A binder at this site has to deal with two kinds of surface. The target, a small nuclear ribonucleoprotein (RUXX) from Nitrososphaerota, offers strands on which hydrophobic side chains mingle with charged ones, along with loops at both ends of its chain, one largely polar and the other acidic. The chemical problem is to cover the greasy patches while finding partners for polar groups that would otherwise be content in water.

The target sequence: MSQTTAAKRPLTTLQKNVKKTVIVRLKNEVEYKGKMKNVDSYMNLIMTEAEELVNGKIVGKFARAILRGNNVLFIKLEDEI

The starting binder, a nanobody (VHH): QVQLVESGGGVVQPGRSLRLSCAASGFSFSLNAMGWYRQAPGKQRELVASISFSGSLTNYADSVKGRFTISRDNSKNTMYLQMNSLKPEDTAVYYCATILFFFLYRTTYWGQGTQVTVSS

Predicted starting complex, target first:
């Protein structure tokens, strides 16, 4: 059983996962892996303990990262299956 | 060219054990959660166990808790399912699965399945 669904989530689903590790992919194809501290209705995020990933490789580490929602392609939850 | 290839199925007697493997390729295995599903004849495919991309979070169907253990080795791009104390009701085709995110969509990918038959 194969399924294709939209990548966007309701804000309430994302807010239930605050304090969990997520992967955020930006439109420039850079990814950030870290704990989602906050997310708002515009998909602006604050992440803590963030690792910057390019092609799956860690290229930077930040105690705090602020990501603007208009740059976000998707937010992947750590246990999403 | 995403590939998920299950192995380790077979025919066993009740109470015995089997270990399933899922070899993955064509995507960043260590950045994606993985799951085992099963489908018995005439029934819908159901989630048996899932594991987060780091391996730190696992979930199990109530019917397998305490008997099955999911694990992963990100260095080998392989997920496992240790199935102990097998029962006839565990008889099913077992599928390896992941969900991959693309631009506007996310898609579930499945392996071909491996048959597990538990009968006396």
């Amino acid at each position: 059983m194969s399924q294709t669904t939209a990548a966007k989530r309701p804000l309430t689903t994302l807010q239930k996962n605050v304090k969990k590790t997520v992967i955020v992919r930006l439109k420039n194809e850079v990814e950030y892996k870290g704990k989602m501290k906050n997310v708002d209705s515009y998909m602006n995020l604050i992440m803590t303990e963030a690792e910057e990933l390019v092609n799956g490789k860690i290229v930077g580490k930040f105690a705090r990262a602020i990501l603007r929602g208009n740059n976000v392609l998707f937010i992947k939850l750590e246990d999403e299956i | 060219q995403v590939q998920l290839v299950e192995s380790g199925g077979g025919v066993v007697q009740p109470g015995r054990s089997l270990r399933l493997s899922c070899a993955a390729s064509g995507f960043s295995f260590s950045l994606n959660a993985m799951g085992w599903y099963r489908q018995a004849p005439g029934k819908q495919r159901e989630l048996v166990a899932s594991i987060s991309f780091s391996g730190s979070l696992t979930n199990y169907a109530d019917s397998v808790k305490g008997r099955f253990t999911i694990s992963r080795d990100n260095s080998k791009n392989t997920m496992y399912l240790q199935m102990n104390s097998l029962k006839p009701e565990d008889t099913a085709v077992y599928y390896c699965a992941t969900i991959l995110f693309f631009f506007l969509y996310r898609t579930t990918y499945w392996g071909q399945g491996t048959q597990v038959t538990v009968s006396s």

All the structures and binding outcomes here are computed, and none is measured in a laboratory. Residues are numbered sequentially along each chain, without an antibody numbering scheme, and CDR1, CDR2 and CDR3 are the nanobody's binding loops. Each variant is made from, and compared with, the best so far, called the working design.

## Design 1: F103G

In the starting binder, Phe103 of CDR3 rests against the target's Leu73. Replacing it with glycine removes the side chain altogether.

Predicted affinity increases, and this becomes the working design. Gly103 only grazes the target's Ala7, Leu73 and Phe74, while the binder's Phe101 exchanges contact with target Arg9 for contact with Ala7. Glycine may let the loop settle in a way that is worth more than the lost packing.

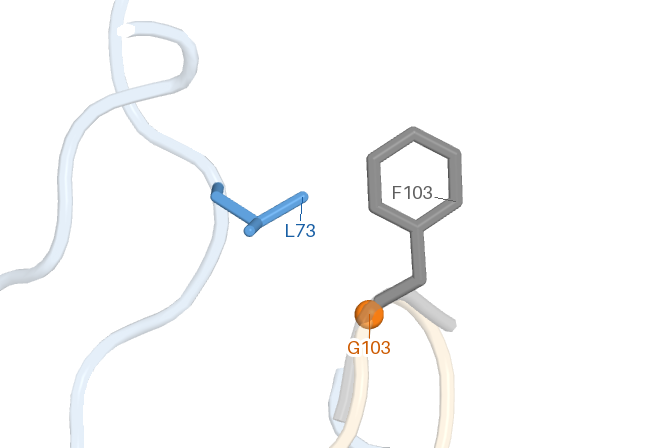
F103G beside target Leu73, with the old side chain in gray, the new residue in orange and the target's residues in blue. Dashes in these pictures mark polar contacts in a single prediction; the text follows the consensus of the predictions, so the two can differ.

## Design 2: F101W

The binder's Phe101, also in CDR3, sits among the target's Ala7, Phe74, Lys76 and Glu80. Tryptophan offers a larger aromatic surface.

This design comes out behind in the prediction and is set aside. Trp101 keeps most of those neighbors but touches Arg9 instead of Ala7, and binder Arg106 loses its hydrogen bond to the backbone of target Ala6. The bigger ring probably disturbs the fit against the target's N-terminal loop.

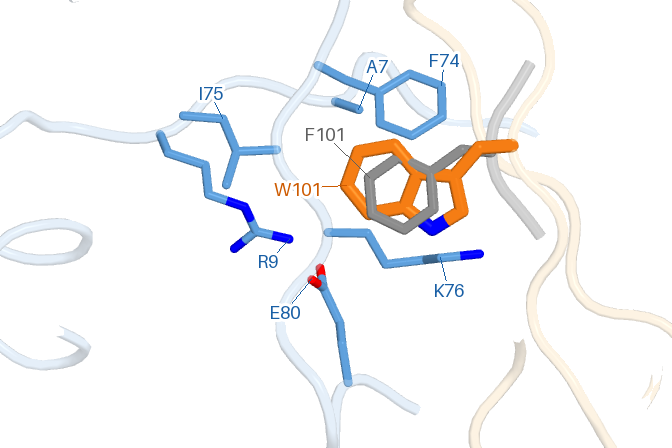
F101W among target Ala7, Arg9, Phe74, Lys76 and Glu80.

## Design 3: L57S and F102L

Leu57 in CDR2, which leans on the target's Glu78, becomes serine. Phe102 in CDR3, which has no lasting target contact, becomes leucine.

The modelled interface improves, so both substitutions are carried forward. Ser57 brushes target Asp79, Leu102 remains without a steady partner, and binder Leu104 now meets target Leu73. A small polar residue may suit the acidic loop better than leucine does, though neither substitution can be credited alone.

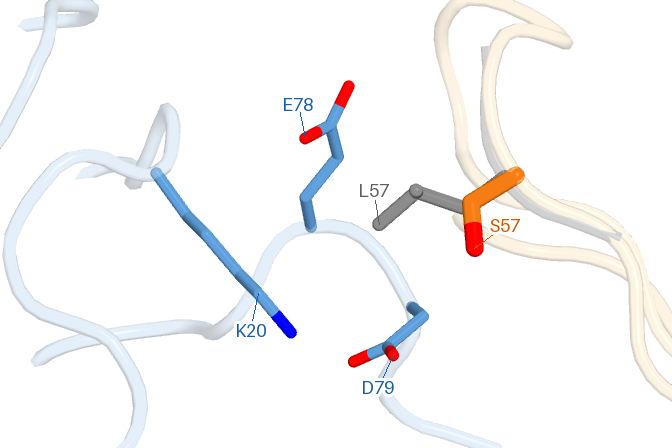
L57S near target Lys20, Glu78 and Asp79.

## Design 4: S52K and F101H

Ser52 of CDR2 lies against the target's Glu78 and Asp79, and changes to lysine. Phe101, in its niche by target Phe74 and Lys76, changes to histidine.

By the model, the result is far less likely to bind, and it is dropped. No reliable arrangement of the complex emerges, so there are no contacts to interpret. Lysine might be too long despite its complementary charge, or histidine too polar.

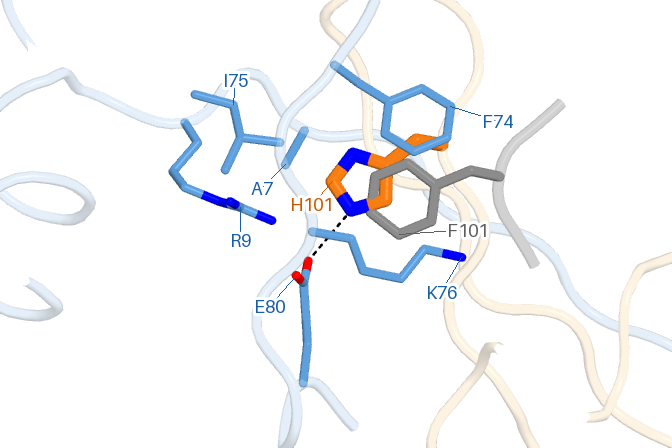
F101H with target Ala7, Arg9, Phe74, Lys76 and Glu80.

## Design 5: S28T

Ser28 in CDR1 makes no persistent contact with the target. Threonine keeps its hydroxyl and adds a methyl group.

Predicted affinity is essentially unchanged, and the working design keeps serine. Thr28 finds no partner either, as one might expect of a position outside the interface.

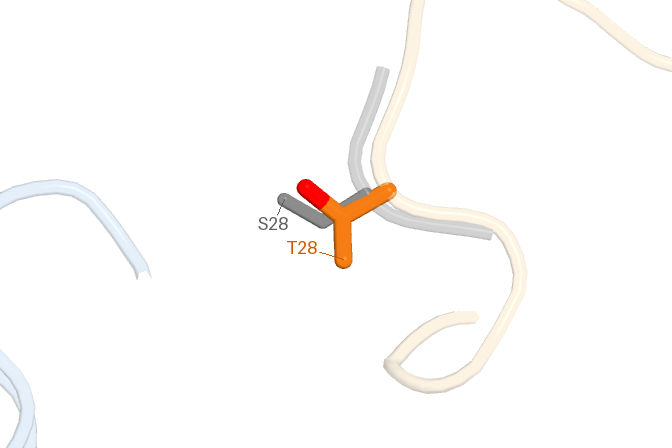
S28T, with no target residue close enough to draw.

## Design 6: A33M

The methyl group of Ala33, in CDR1, tucks against the target's Asp79 and Glu80. Methionine puts a long, flexible, nonpolar chain in its place.

The design falls far behind in the prediction, and alanine stays. The binder can no longer be placed on the target with confidence. Crowding against the acidic loop is a plausible cause, but no contacts are available to confirm it.

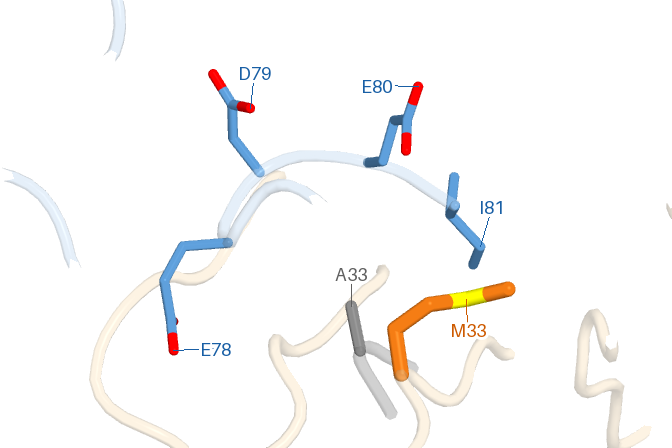
A33M beside target Glu78, Asp79, Glu80 and Ile81.

## Design 7: G103L and Y105G

This pair moves bulk along CDR3. Gly103, in glancing contact with target Ala7, Leu73 and Phe74, becomes leucine, and Tyr105, which covers target Thr4, becomes glycine.

The modelled interface deteriorates sharply, and neither substitution is kept. Neither new residue holds a steady contact. Binder Phe101 parts from target Ala7, and binder Leu104 loses both its backbone hydrogen bond to Ala7 and its packing against Leu73. The loop appears to loosen, and either change could be responsible.

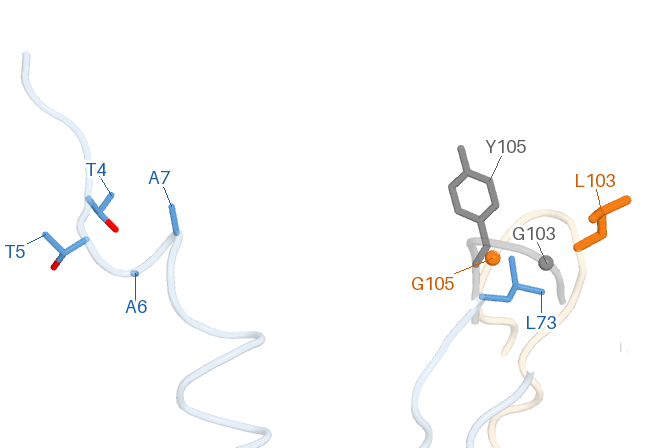
Y105G and G103L with target Thr4, Thr5, Ala6, Ala7 and Leu73.

## Design 8: A33G and G103K

Binder Ala33 gives up the methyl group that meets target Asp79 and Glu80, while Gly103, near target Leu73, gains a lysine side chain.

Predicted affinity decreases steeply, leaving the working design as it is. Gly33 has no stable contact, and Lys103 only skims the target's Glu29 and Leu73. The binder shifts, and its Phe101 gains a backbone hydrogen bond to target Arg25. In CDR2, Ser52 leaves target Glu78 and Asp79, and Phe53 loses its backbone bond to Glu78. Letting go of the acidic loop probably matters, whichever substitution causes it.

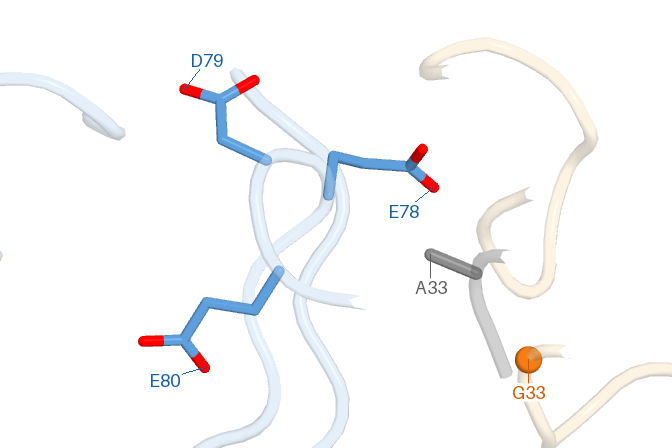
A33G next to target Glu78, Asp79 and Glu80.

## Design 9: Y105V

Here the binder's Tyr105 changes alone. The residue that lies over target Thr4 becomes a smaller, branched valine.

The variant is less likely to bind, by the model, and is not retained. Val105 still reaches Thr4, but binder Arg106 stops packing against target Glu80, and binder Thr108 loses a backbone hydrogen bond to target Ser2. Tyrosine's broad ring may help to hold the neighboring contacts in line.

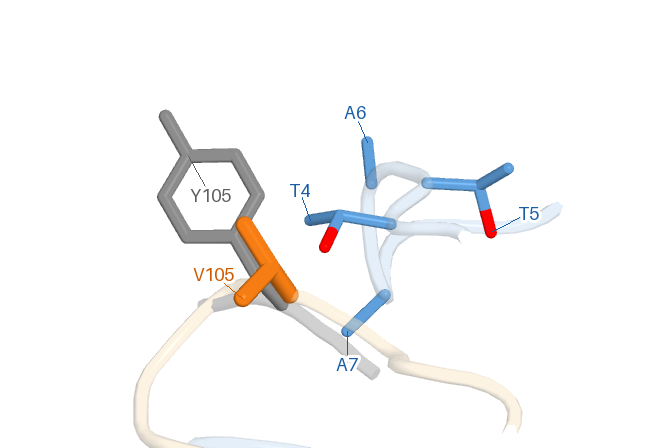
Y105V alongside target Thr4, Thr5, Ala6 and Ala7.

## Design 10: Y105D

The same tyrosine over target Thr4 now becomes aspartate, which is short and negatively charged.

This design comes out far behind in the prediction, so tyrosine remains. Asp105 has no steady contact, binder Arg106 loses its hydrogen bonds to target Thr5, and binder Ala33 separates from target Glu80. Taken with valine, this suggests that the position needs packing surface, which valine partly supplies and aspartate does not.

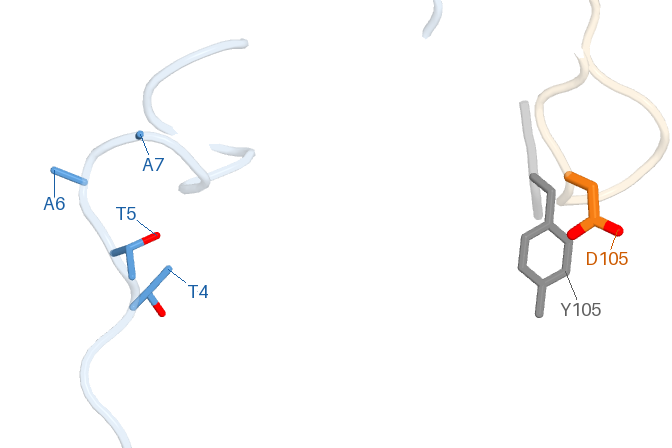
Y105D alongside target Thr4, Thr5, Ala6 and Ala7.

## Design 11: R106G

Arg106 in CDR3 hydrogen-bonds to the target's Thr5 and the backbone of Ala6, and lies against Ala7, Arg9 and Glu80. It forms a salt bridge with Glu80, but also brings its positive charge close to that of Arg9. Glycine removes attraction and repulsion together.

Predicted affinity decreases greatly, and the substitution is discarded. The binder repositions, with Gly106 bonding backbone to backbone with target Ala7, and Gly103 doing likewise with target Leu73. Binder Phe53 meanwhile loses target Thr21. The new bonds apparently cannot replace an arginine that links both ends of the target chain.

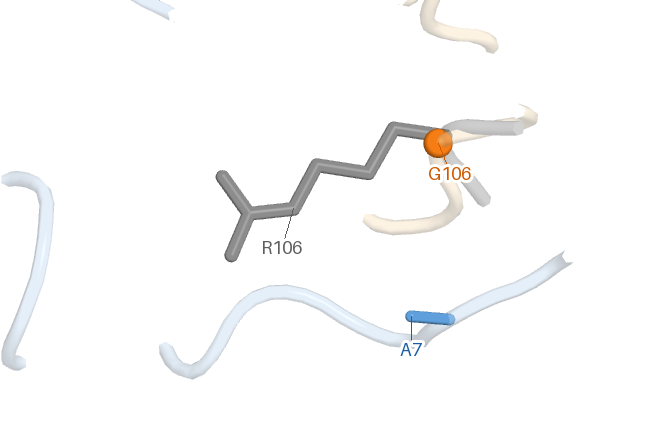
R106G near target Ala7, with the old binder laid onto the new pose.

## Design 12: I99L

Ile99 in CDR3 touches the target's last residue, Ile81. Leucine has the same size but branches farther from the backbone.

The design comes out ahead in the prediction and becomes the working design. Leu99 contacts target Glu80 as well as Ile81, the framework's Tyr37 joins in against Ile81, and binder Phe101 regains target Arg9. In exchange, binder Ala33 and Arg106 stop packing against Glu80, though the salt bridge survives, and binder Leu104 leaves target Leu73. Leucine's shape seems to seat the target's C-terminus better.

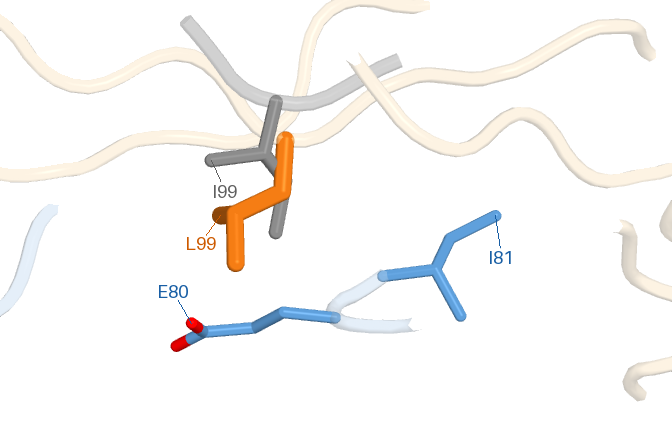
I99L against target Glu80 and Ile81.

## Design 13: R106G with Leu99 in place

In the new working design, Arg106 still bonds to target Thr5 and Ala6 and pairs with Glu80. It is again cut back to glycine.

The modelled interface deteriorates severely, and arginine stays. Gly106 hardly reaches Thr5. Binder Phe101 and Leu104 lose their hold on target Ala7, and binder Tyr105 comes off Thr4. A large penalty in both backgrounds suggests that the arginine helps organize the surrounding contacts.

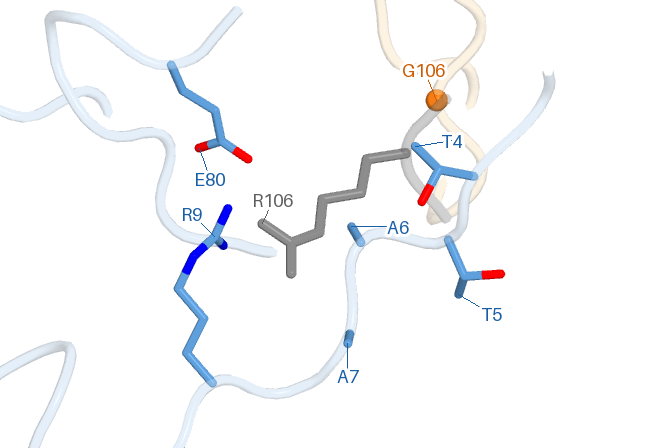
R106G with target Thr4, Thr5, Ala6, Ala7, Arg9 and Glu80.

## Design 14: F53I and G103F

Phe53 of CDR2 spreads over the target's Thr21, Ile23 and Lys33, and its backbone bonds to that of Glu78. It becomes isoleucine, while Gly103, near target Leu73, reverts to phenylalanine.

The model finds this pair much less likely to bind and gives it no dependable placement, so it is dropped. Phenylalanine at 103 is already disfavored by the first comparison. Losing the flat ring at 53 may add to the cost, but its share is unknown.

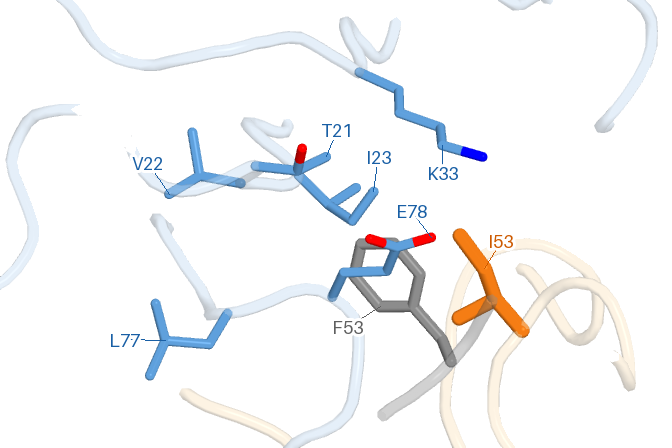
F53I among target Thr21, Ile23, Lys33 and Glu78.

## Design 15: F101M

Binder Phe101 now contacts the target's Ala7, Arg9, Phe74, Lys76 and Glu80. Methionine preserves hydrophobicity without the ring.

A large decrease in predicted affinity follows, and phenylalanine is retained. Met101 keeps only Phe74 and Lys76. Binder Leu104 regains target Leu73, and binder Arg106 trades a hydrogen bond to Thr5 for one to the backbone of Ala7. Since tryptophan also falls behind, the niche seems to favor a ring of phenylalanine's size.

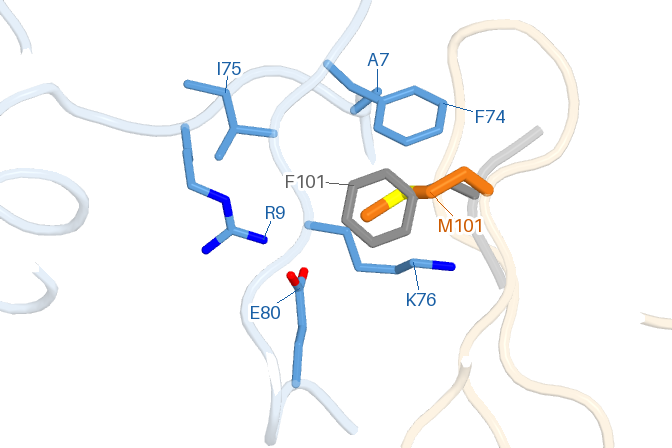
F101M among target Ala7, Arg9, Phe74, Lys76 and Glu80.

## Design 16: F53Y and L99Y

Tyrosine replaces both binder Phe53, which covers target Thr21, Ile23 and Lys33, and binder Leu99, which meets target Glu80 and Ile81.

The prediction puts this design far behind, and neither change is adopted. The binder moves so that Tyr53 packs and forms a backbone bond with Ile81, while binder Tyr37 and Ser50 lose that residue and Tyr99 has no stable partner. A bulky ring at 99 may displace the target's tail, although the added hydroxyl at 53 could also be at fault.

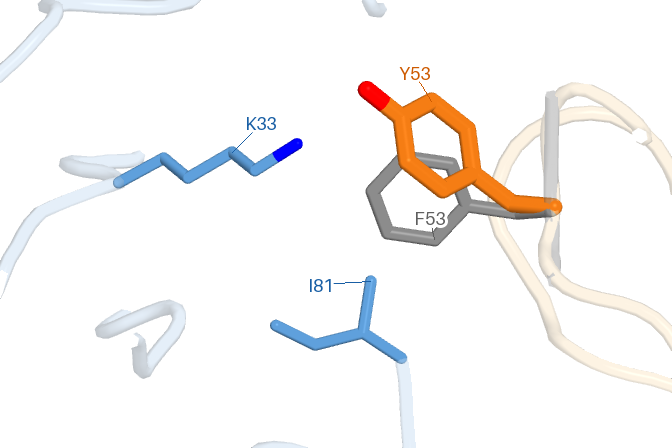
F53Y with target Lys33 and Ile81, the old binder laid onto the new pose.

## Design 17: F101H and R106Y

Histidine replaces binder Phe101, which spans target Ala7, Arg9, Phe74, Lys76 and Glu80. Tyrosine replaces binder Arg106, the partner of target Thr5, Ala6 and Glu80.

The modelled interface deteriorates greatly, and the working design stands. His101 keeps Phe74 and Lys76 and hydrogen-bonds to Glu80, but Tyr106 merely rests on target Thr4. Binder Leu104 and Thr108 lose their backbone bonds to target Ala7 and Ser2. A weaker hold on the N-terminal loop is a likely cause, with the blame impossible to divide.

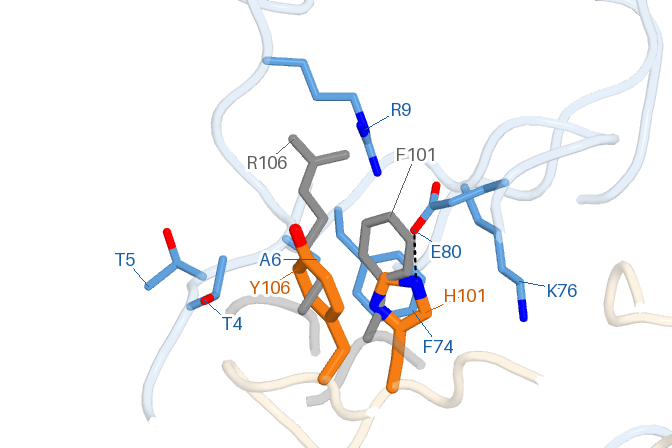
R106Y and F101H with target Thr4, Thr5, Ala6, Arg9, Phe74, Lys76 and Glu80.

## What this target wants

The best of the series is design 12, which carries F103G, L57S, F102L and I99L. It comes out far ahead of the starting binder in the prediction, and its interface is modelled with confidence.

Its sequence: QVQLVESGGGVVQPGRSLRLSCAASGFSFSLNAMGWYRQAPGKQRELVASISFSGSSTNYADSVKGRFTISRDNSKNTMYLQMNSLKPEDTAVYYCATLLFLGLYRTTYWGQGTQVTVSS

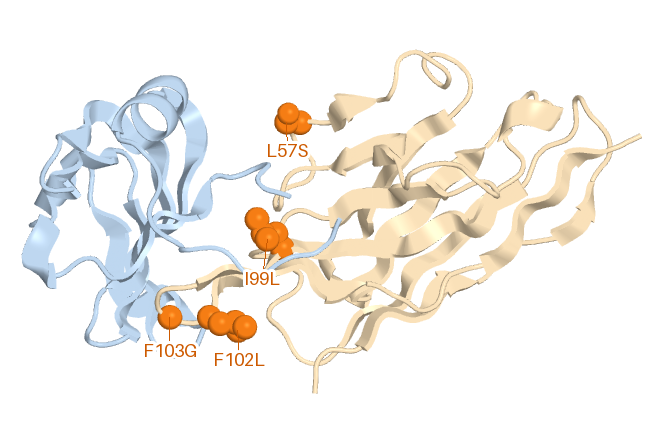
The whole final complex, with the target in pale blue, the binder in pale orange and the side chains that differ from the start as orange spheres.

The predictions favor a binder that holds both terminal loops of the target while covering its strands. In CDR3, that means arginine at 106 to link target Thr5 and Ala6 with Glu80, phenylalanine at 101 against Phe74 and Lys76, and a broad side chain such as tyrosine at 105 over Thr4. Leucine suits 99, beside target Ile81, and glycine suits 103. Backbone hydrogen bonds from binder Leu104 and Thr108 further secure the N-terminal loop.

Outside CDR3, the favored design keeps Phe53 over target Thr21, Ile23 and Lys33, and small residues at 33, 52 and 57 near the acidic loop, although the evidence for 52, 53 and 57 comes only from paired substitutions. The predictions argue against a long side chain at 33, a larger ring or a flexible chain at 101, a small or acidic residue at 105, restored bulk at 103, and any removal of the arginine at 106.